Biochemist: How does a nanobody grip a beta-sheet surface where charged side chains, threonines and hydrophobic patches lie side by side? The target is a Bet v I/Major latex protein domain-containing protein from Nelumbo nucifera.

Target: MALTGTVQIEKEIQSSPKKFFHRFMDLPSHFHKAVGHDSHRSTLLEGDGKNVGSLLHFNYALDGTTVRGTVFKIEALHEEKYLVIFGGHEGDALKRYKVVKIIYQVIPKHPKSSVICSIEYEKLNESVPDPTDYVNYGGKIIEGIDGIALQD

Starting nanobody: QVQLVESGGALVQPGGSLRLSCAASGFTVFESLMRWYRQAPGKEREWVATIFRESSSTAYEDSVKGRFTISRDDARNTVYLQMNSLKPEDTAVYYCAKENVSYYFRPSTDSWGQGTQVTVSS

The predicted pose of the binder on its target:
């Protein structure tokens, strides 16, 4: 069995692709509001949070109770495609996944656009489950950022 | 349409080297998770190596780690498998594969090439 793969979730959004993506790329300002809990935080560690090489720390609880911490690095950014790739740099996600890359892309559509969250991974071993908890959490982030992007 | 065409399989001596190529069309390899698999006669197909999209990140099955290297050439839309220090147990048909991203709650599938035969014998 391959230790590598991808899981994804797609969420329809009400906000425009440009508004969504701009709010999404300012996660340190919006993360706790997007997921509705102060223990869920995004903190800029290095860079400006908007360019390749930036490091961001996230505190999050996938099950709503156990707080985890992981540093992600922006590994790719294509503003014209509304696409960003976060690579796991260190922390709790890497205790189960040797590689964890979280990819968000806004897909412009009529009448409403959508956002895809994909997680590419390499498991530490065969007993590690697919990261469905992470991708479900990514879906919640999409919904929360959409709500913020609509409030102007 | 996705197409994958493997080449470079040959008969080689133990300890030898071989480079496999996988020419892709119908999609961009740089934007895809790409894999090599192999299947020896009478055995199940087994994963060998992965290269992640838009990244230098790679992953390998334990028995080939340190001997095999997966890479790609974006200009040629081609994936490679460099195989060094070949052993008789590496004898198999080698397949290039493109991941078809799975929907939540479904097993993922791959798109496959036709394969290329590698034979390592003394």
């Amino acid at each position: 069995m391959a230790l590598t793969g991808t899981v994804q979730i797609e969420k329809e959004i009400q906000s425009s692709p440009k508004k969504f993506f701009h709010r999404f790329m300012d996660l340190p300002s919006h993360f706790h509001k997007a997921v509705g809990h102060d223990s869920h935080r995004s903190t800029l560690l290095e860079g400006d949070g908007k360019n390749v090489g930036s490091l961001l720390h996230f505190n999050y609880a996938l099950d709503g109770t156990t707080v985890r911490g992981t540093v992600f690095k922006i590994e790719a950014l294509h503003e014209e495609k509304y696409l960003v790739i976060f690579g796991g740099h260190e922390g709790d996600a890497l205790k189960r996944y040797k590689v964890v890359k979280i990819i968000y892309q806004v897909i412009p559509k009529h009448p409403k656009s959508s956002v895809i969250c994909s997680i590419e991974y390499e498991k530490l071993n065969e007993s590690v489950p697919d990261p469905t908890d992470y991708v479900n959490y990514g879906g919640k982030i999409i919904e929360g950022i959409d709500g913020i992007a609509l409030q102007d | 349409q996705v197409q994958l065409v493997e080449s470079g399989g040959a008969l080689v001596q133990p300890g030898g080297s071989l480079r496999l190529s996988c020419a892709a069309s119908g999609f961009t390899v740089f934007e895809s998770l790409m894999r090599w698999y192999r299947q020896a006669p009478g055995k199940e197909r087994e994963w060998v190596a992965t290269i992640f999209r838009e990244s230098s990140s790679t992953a390998y099955e334990d028995s080939v780690k340190g001997r095999f290297t997966i890479s790609r050439d974006d200009a040629r839309n081609t994936v490679y498998l460099q195989m060094n220090s070949l052993k008789p147990e590496d004898t198999a048909v080698y397949y290039c594969a493109k991941e078809n991203v799975s929907y939540y709650f479904r097993p993922s599938t791959d798109s496959w090439g036709q394969g290329t035969q590698v034979t390592v014998s003394s």

Structural biologist: The structures and binding changes here are all computed, not measured. Numbering runs sequentially along each chain, without an antibody scheme. Each step makes a swap in the template, meaning the best binder so far.

Biochemist: Binder Leu33, in CDR1, rests against target Glu120. Is Leu33 to Arg likely to make the binder stickier?

Structural biologist: No, it is predicted to be far less sticky. No reliable pose emerges, but a charge may be costly to bury here, even beside a glutamate.

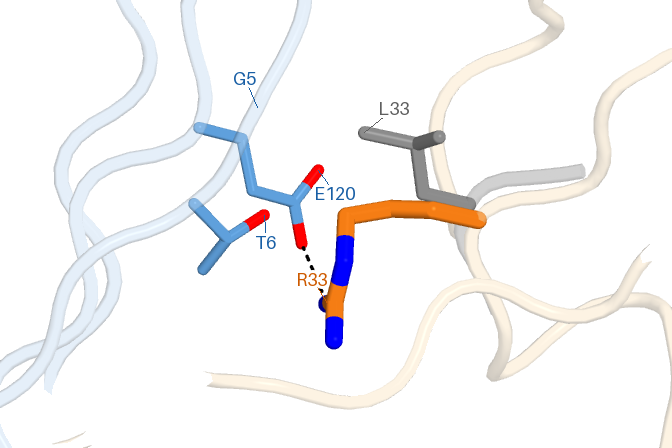
Leu33 to Arg, with the old side chain gray, the new one orange, and target Gly5, Thr6 and Glu120 blue. Dashes in these pictures mark polar contacts in a single prediction; the text counts only contacts that most of the models share.

Biochemist: Arg53, in CDR2, lies against target Ile103 and forms a salt bridge with Glu120. Does Arg53 to Tyr leave binding better or worse?

Structural biologist: Far worse in the prediction, with no dependable placement. Tyrosine presumably cannot replace a flexible, positive side chain beside that carboxylate.

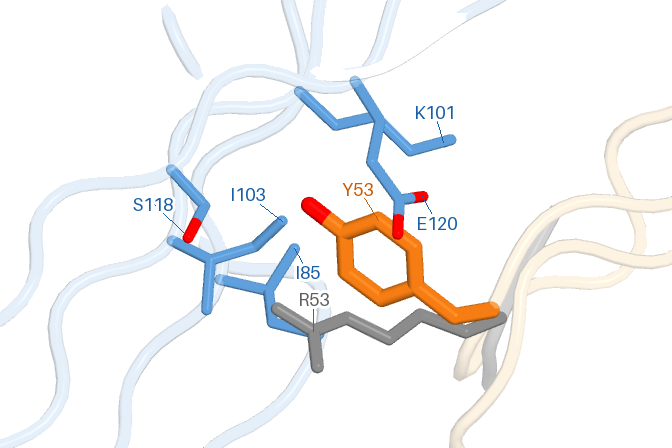
Arg53 to Tyr, laid onto the template's pose near target Ile103 and Glu120.

Biochemist: Phe105, in CDR3, has no lasting target contact. How would you characterise Phe105 to Gly?

Structural biologist: Predicted binding improves, so this becomes the template. Gly105 only grazes target Val7, Gln8 and Thr132, but hydrogen bonds appear from binder Arg53's backbone to target Glu120, and from binder Ser108 to target Thr6's backbone. Glycine may let the loop settle more easily.

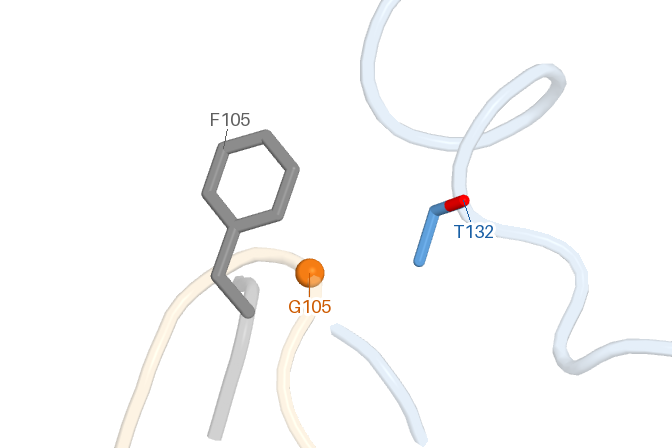
Phe105 to Gly near target Thr132, with the old binder laid onto the new pose.

Biochemist: Arg53 now has that backbone bond and still meets target Ile103. Is Arg53 to Gln likely to reinforce the interaction?

Structural biologist: No, it is expected to undermine it severely, and the pose is uncertain. Glutamine is polar, but may lack the necessary reach and charge.

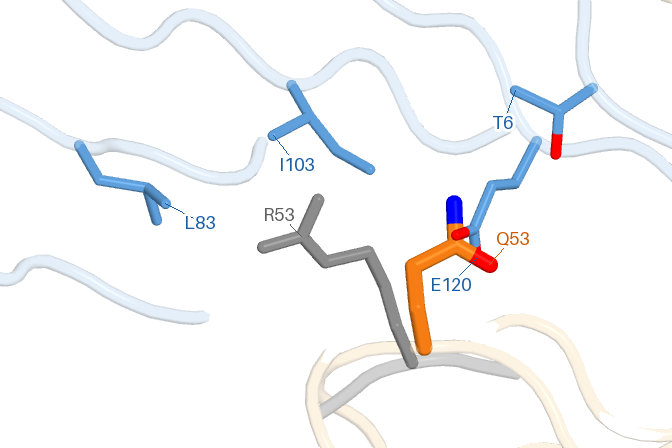
Arg53 to Gln, laid onto the template's pose near target Ile103 and Glu120.

Biochemist: I only have budget for improvements. Leu33 now touches target Gly5 and Glu120. Does Leu33 to Lys qualify?

Structural biologist: It doesn't; predicted binding falls steeply, with no trustworthy pose. As with arginine, a nearby opposite charge seems not to repay the loss of leucine's packing.

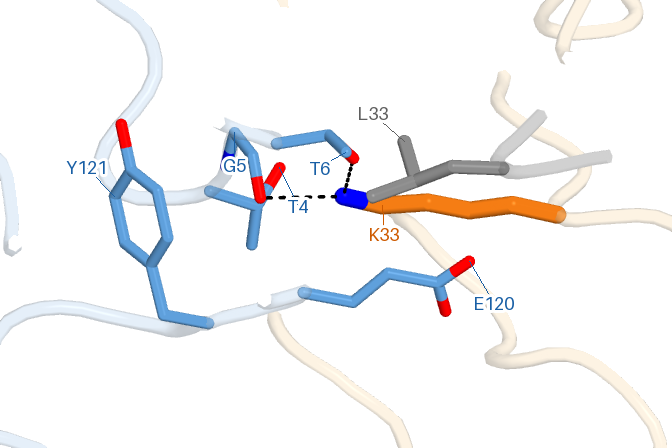
Leu33 to Lys beside target Gly5 and Glu120.

Biochemist: Tyr104, in CDR3, leans on target Ile9. Which way does Tyr104 to Trp shift affinity?

Structural biologist: Neither way; computed affinity is about the same, and the template stays. Tryptophan contacts target Thr132 and Val135, bonds to Thr132's backbone, and pairs backbones with Gln8. Binder Ser108 loses its hydrogen bond, so gains and losses may cancel.

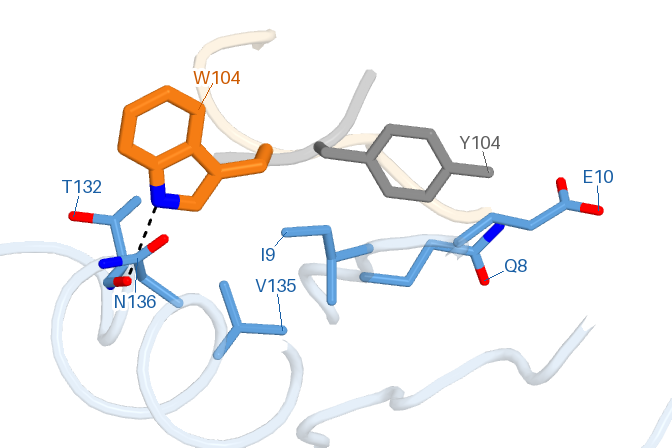
Tyr104 to Trp among target Gln8, Ile9, Thr132 and Val135.

Biochemist: Back at the leucine against target Gly5 and Glu120, is Leu33 to Asp likely to be stickier?

Structural biologist: No, far less sticky by prediction, with no settled pose. Aspartate may repel target Glu120, but since both charge signs fare badly, lost hydrophobic packing is the likelier common cause.

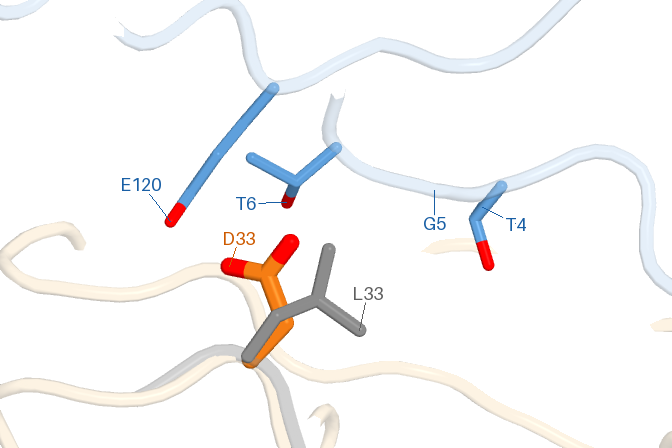
Leu33 to Asp, laid onto the template's pose near target Gly5 and Glu120.

Biochemist: Glu99, in CDR3, sits against target Gly5 and Thr6, hydrogen-bonding to the threonine's backbone and side chain. Is Glu99 to Ala better or worse?

Structural biologist: Worse, as modelled. Alanine holds no persistent contact, and binder Ser108's bond also goes. A methyl group cannot accept hydrogen bonds, which probably explains the drop.

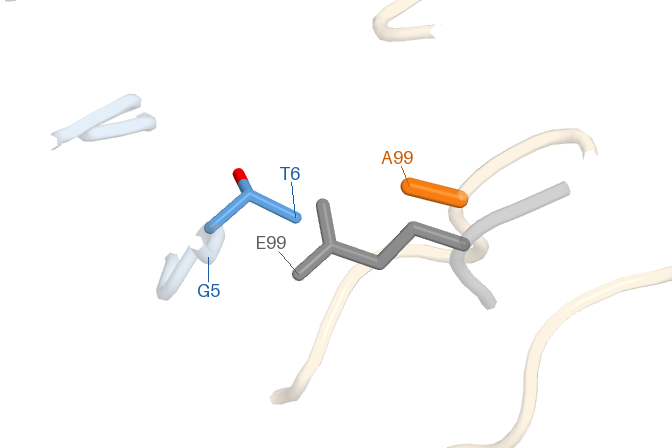
Glu99 to Ala beside target Gly5 and Thr6.

Biochemist: Characterise Arg53 to Gly, which removes the side chain lying across target Ile103 and Glu120.

Structural biologist: Predicted binding is impaired. Glycine only brushes target Glu120, while binder Glu54 takes over the Ile103 contact and backbone bond, perhaps partly compensating. Binder Glu31 loses its salt bridge to target Lys81, and binder Leu33 and Trp47 lose some packing.

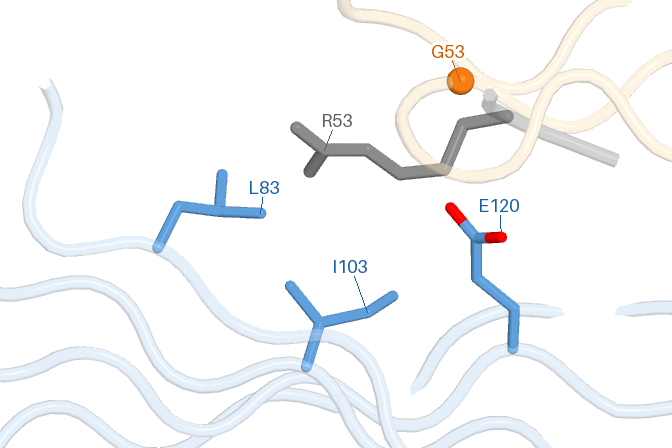
Arg53 to Gly near target Leu83, Ile103 and Glu120.

Biochemist: Would Arg53 to Ser reinforce the interaction at that same patch?

Structural biologist: No, it is predicted to undermine it greatly. Serine bonds to target Glu120 through both backbone and hydroxyl, but binder Ser55 and Ser57 lose their bonds to target Lys101. Hydrogen bonding alone apparently cannot replace arginine.

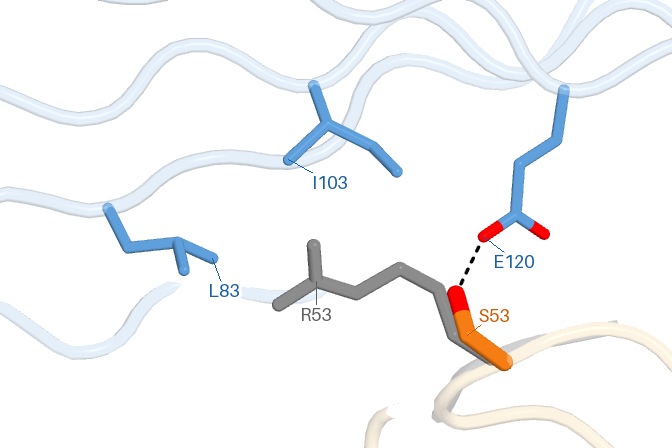
Arg53 to Ser near target Leu83, Ile103 and Glu120.

Biochemist: Tyr103, in CDR3, just skims target Gln8. Does Tyr103 to Asn earn a place in my budget?

Structural biologist: It doesn't; computed binding is flat, so tyrosine stays. Asparagine hydrogen-bonds to target Gln8, perhaps merely replacing bonds to water.

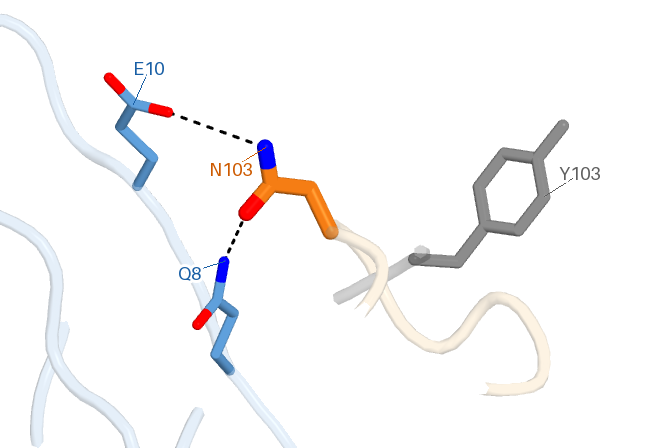
Tyr103 to Asn beside target Gln8 and Glu10.

Biochemist: Which way does Arg53 to Ala move affinity, given arginine's contacts with target Ile103 and Glu120?

Structural biologist: Sharply downward in the prediction, without a reliable pose. Alanine is uncharged and probably too short to span those residues.

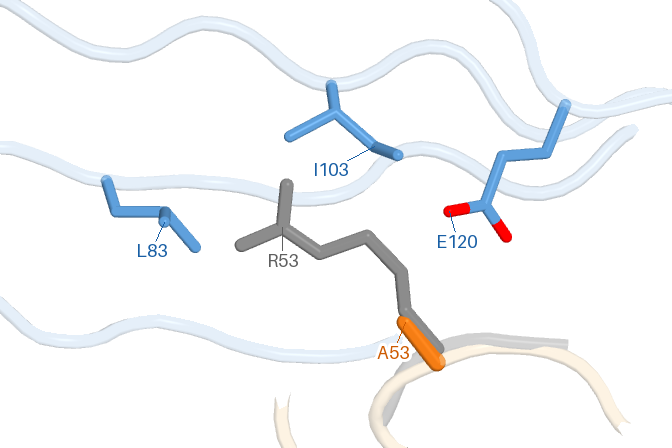
Arg53 to Ala near target Leu83, Ile103 and Glu120.

Biochemist: Is Arg53 to Trp, with a large ring for that patch, likely to be stickier?

Structural biologist: No, it is expected to be much less sticky. Its placement is unresolved, but bulk seems no substitute for arginine's shape and charge.

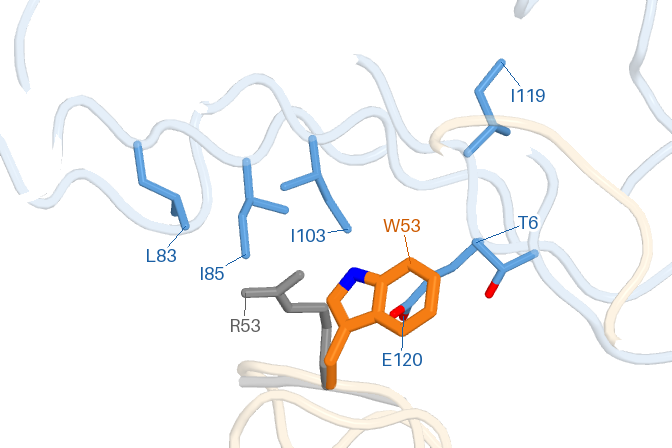
Arg53 to Trp, laid onto the template's pose near target Ile103 and Glu120.

Biochemist: Tyr104 still rests on target Ile9. Does Tyr104 to Arg leave binding better or worse?

Structural biologist: Better, as predicted, and it joins Gly105 in the template. Arginine makes no stable target contact, and binder Ser108 loses its bond to target Thr6, so the contacts don't explain the gain.

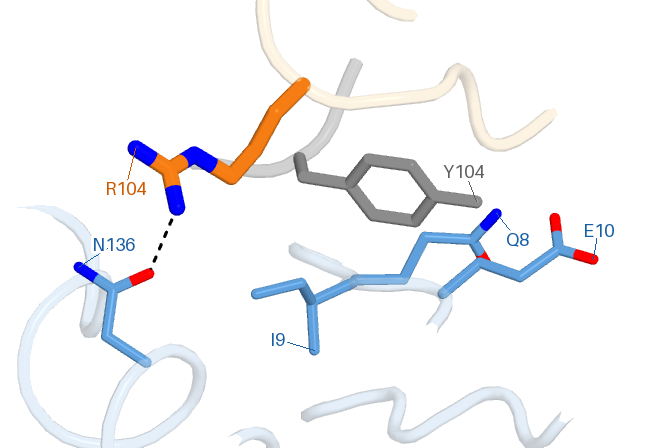
Tyr104 to Arg near target Gln8, Ile9, Glu10 and Asn136.

Biochemist: Glu99 retains its hydrogen bonds to target Thr6. What is the outcome of Glu99 to His?

Structural biologist: Modelled binding is impaired. Histidine touches the threonine without those bonds. Together with alanine, this suggests that the carboxylate matters more than filling the space.

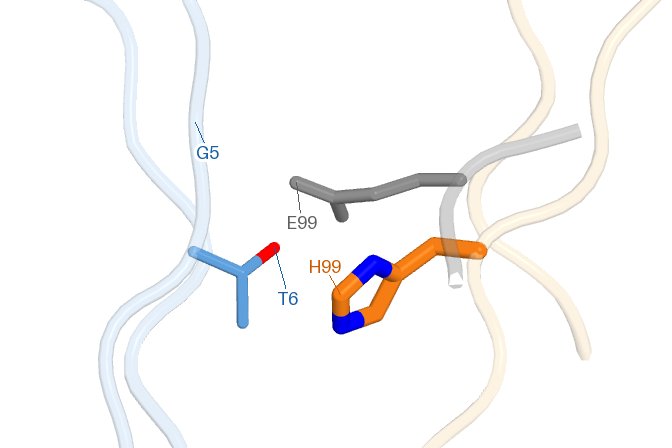
Glu99 to His beside target Gly5 and Thr6.

Biochemist: Ser102, in CDR3, lightly brushes target Gln8. Is Ser102 to Asn likely to reinforce the interaction?

Structural biologist: No, the predicted interaction weakens. Asparagine pairs backbones with target Thr6 and Gln8, contacts Val7 and hydrogen-bonds to Asp130. Those additions don't account for the loss, though loop strain might.

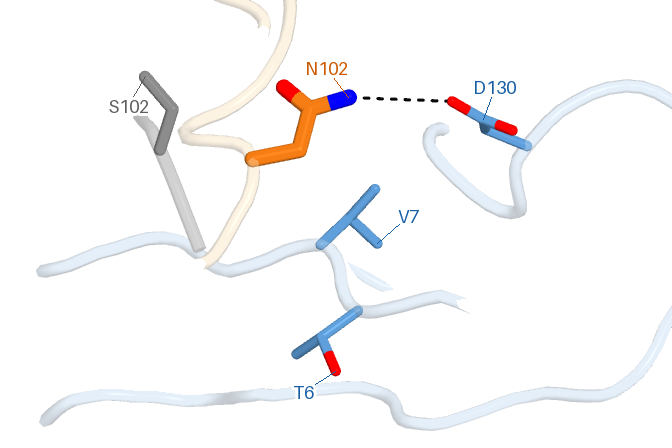
Ser102 to Asn near target Thr6, Val7 and Asp130, with the old binder laid onto the new pose.

Biochemist: With Arg104 in the template, Arg53 still meets target Ile103 and Glu120. Does Arg53 to Trp qualify for my budget here?

Structural biologist: It doesn't; computed binding again plunges, with no convincing pose. The preference for arginine seems to survive the CDR3 change.

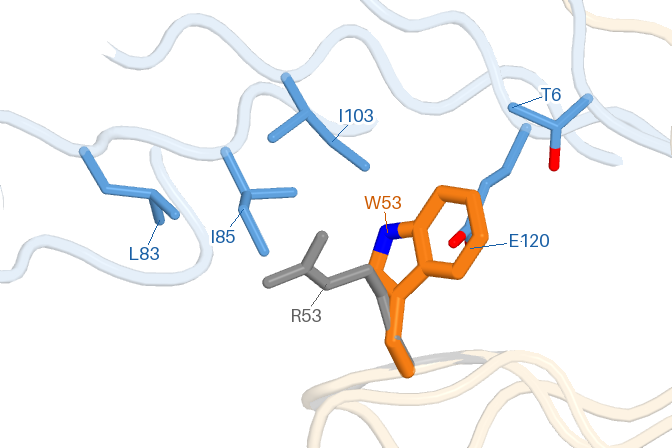
Arg53 to Trp, laid onto the Arg104 template's pose near target Ile103 and Glu120.

Biochemist: Ser55, in CDR2, touches and hydrogen-bonds to target Lys101. Predict how Ser55 to Thr shifts affinity.

Structural biologist: Upward; predicted affinity rises, and the swap is kept. Threonine rests against target Glu75 instead, and binder Phe52 also loses contact with target Lys101. The added methyl may give a snugger fit.

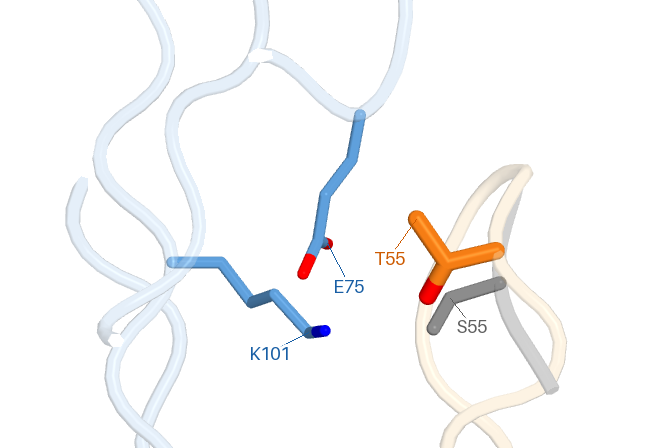
Ser55 to Thr beside target Glu75 and Lys101.

Biochemist: Which design comes out best overall?

Structural biologist: The one combining Phe105 to Gly, Tyr104 to Arg and Ser55 to Thr. It has a confidently modelled interface and far better predicted binding than the start.

Final nanobody: QVQLVESGGALVQPGGSLRLSCAASGFTVFESLMRWYRQAPGKEREWVATIFRETSSTAYEDSVKGRFTISRDDARNTVYLQMNSLKPEDTAVYYCAKENVSYRGRPSTDSWGQGTQVTVSS

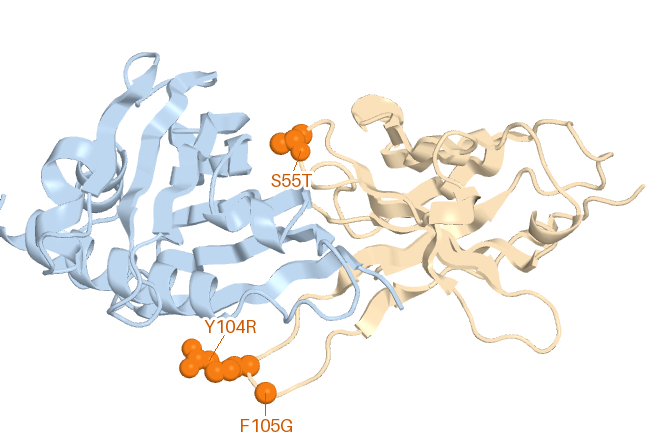
The final complex, with the target pale blue, the binder pale orange and side chains that differ from the start as orange spheres.

Biochemist: So what does this target want from a binder?

Structural biologist: The predictions favor hydrophobic Leu33 against target Gly5 and Glu120, long, positive Arg53 across target Ile103 and Glu120, and Glu99's carboxylate bonding to target Thr6. Around them, binder Arg35, Trp47, Thr50 and Phe52 gather at target Thr4, while binder Glu31, Glu54 and Ser57 meet target Lys81, His78 and Lys101, respectively. No swap tests those surrounding contacts directly.

They also favor threonine at binder position 55, arginine at 104 and glycine at 105, although the latter two hardly contact the target. They argue against putting a charge at 33, replacing Arg53 or giving up Glu99's hydrogen bonds. Extra CDR3 contacts alone are no reason to expect tighter binding.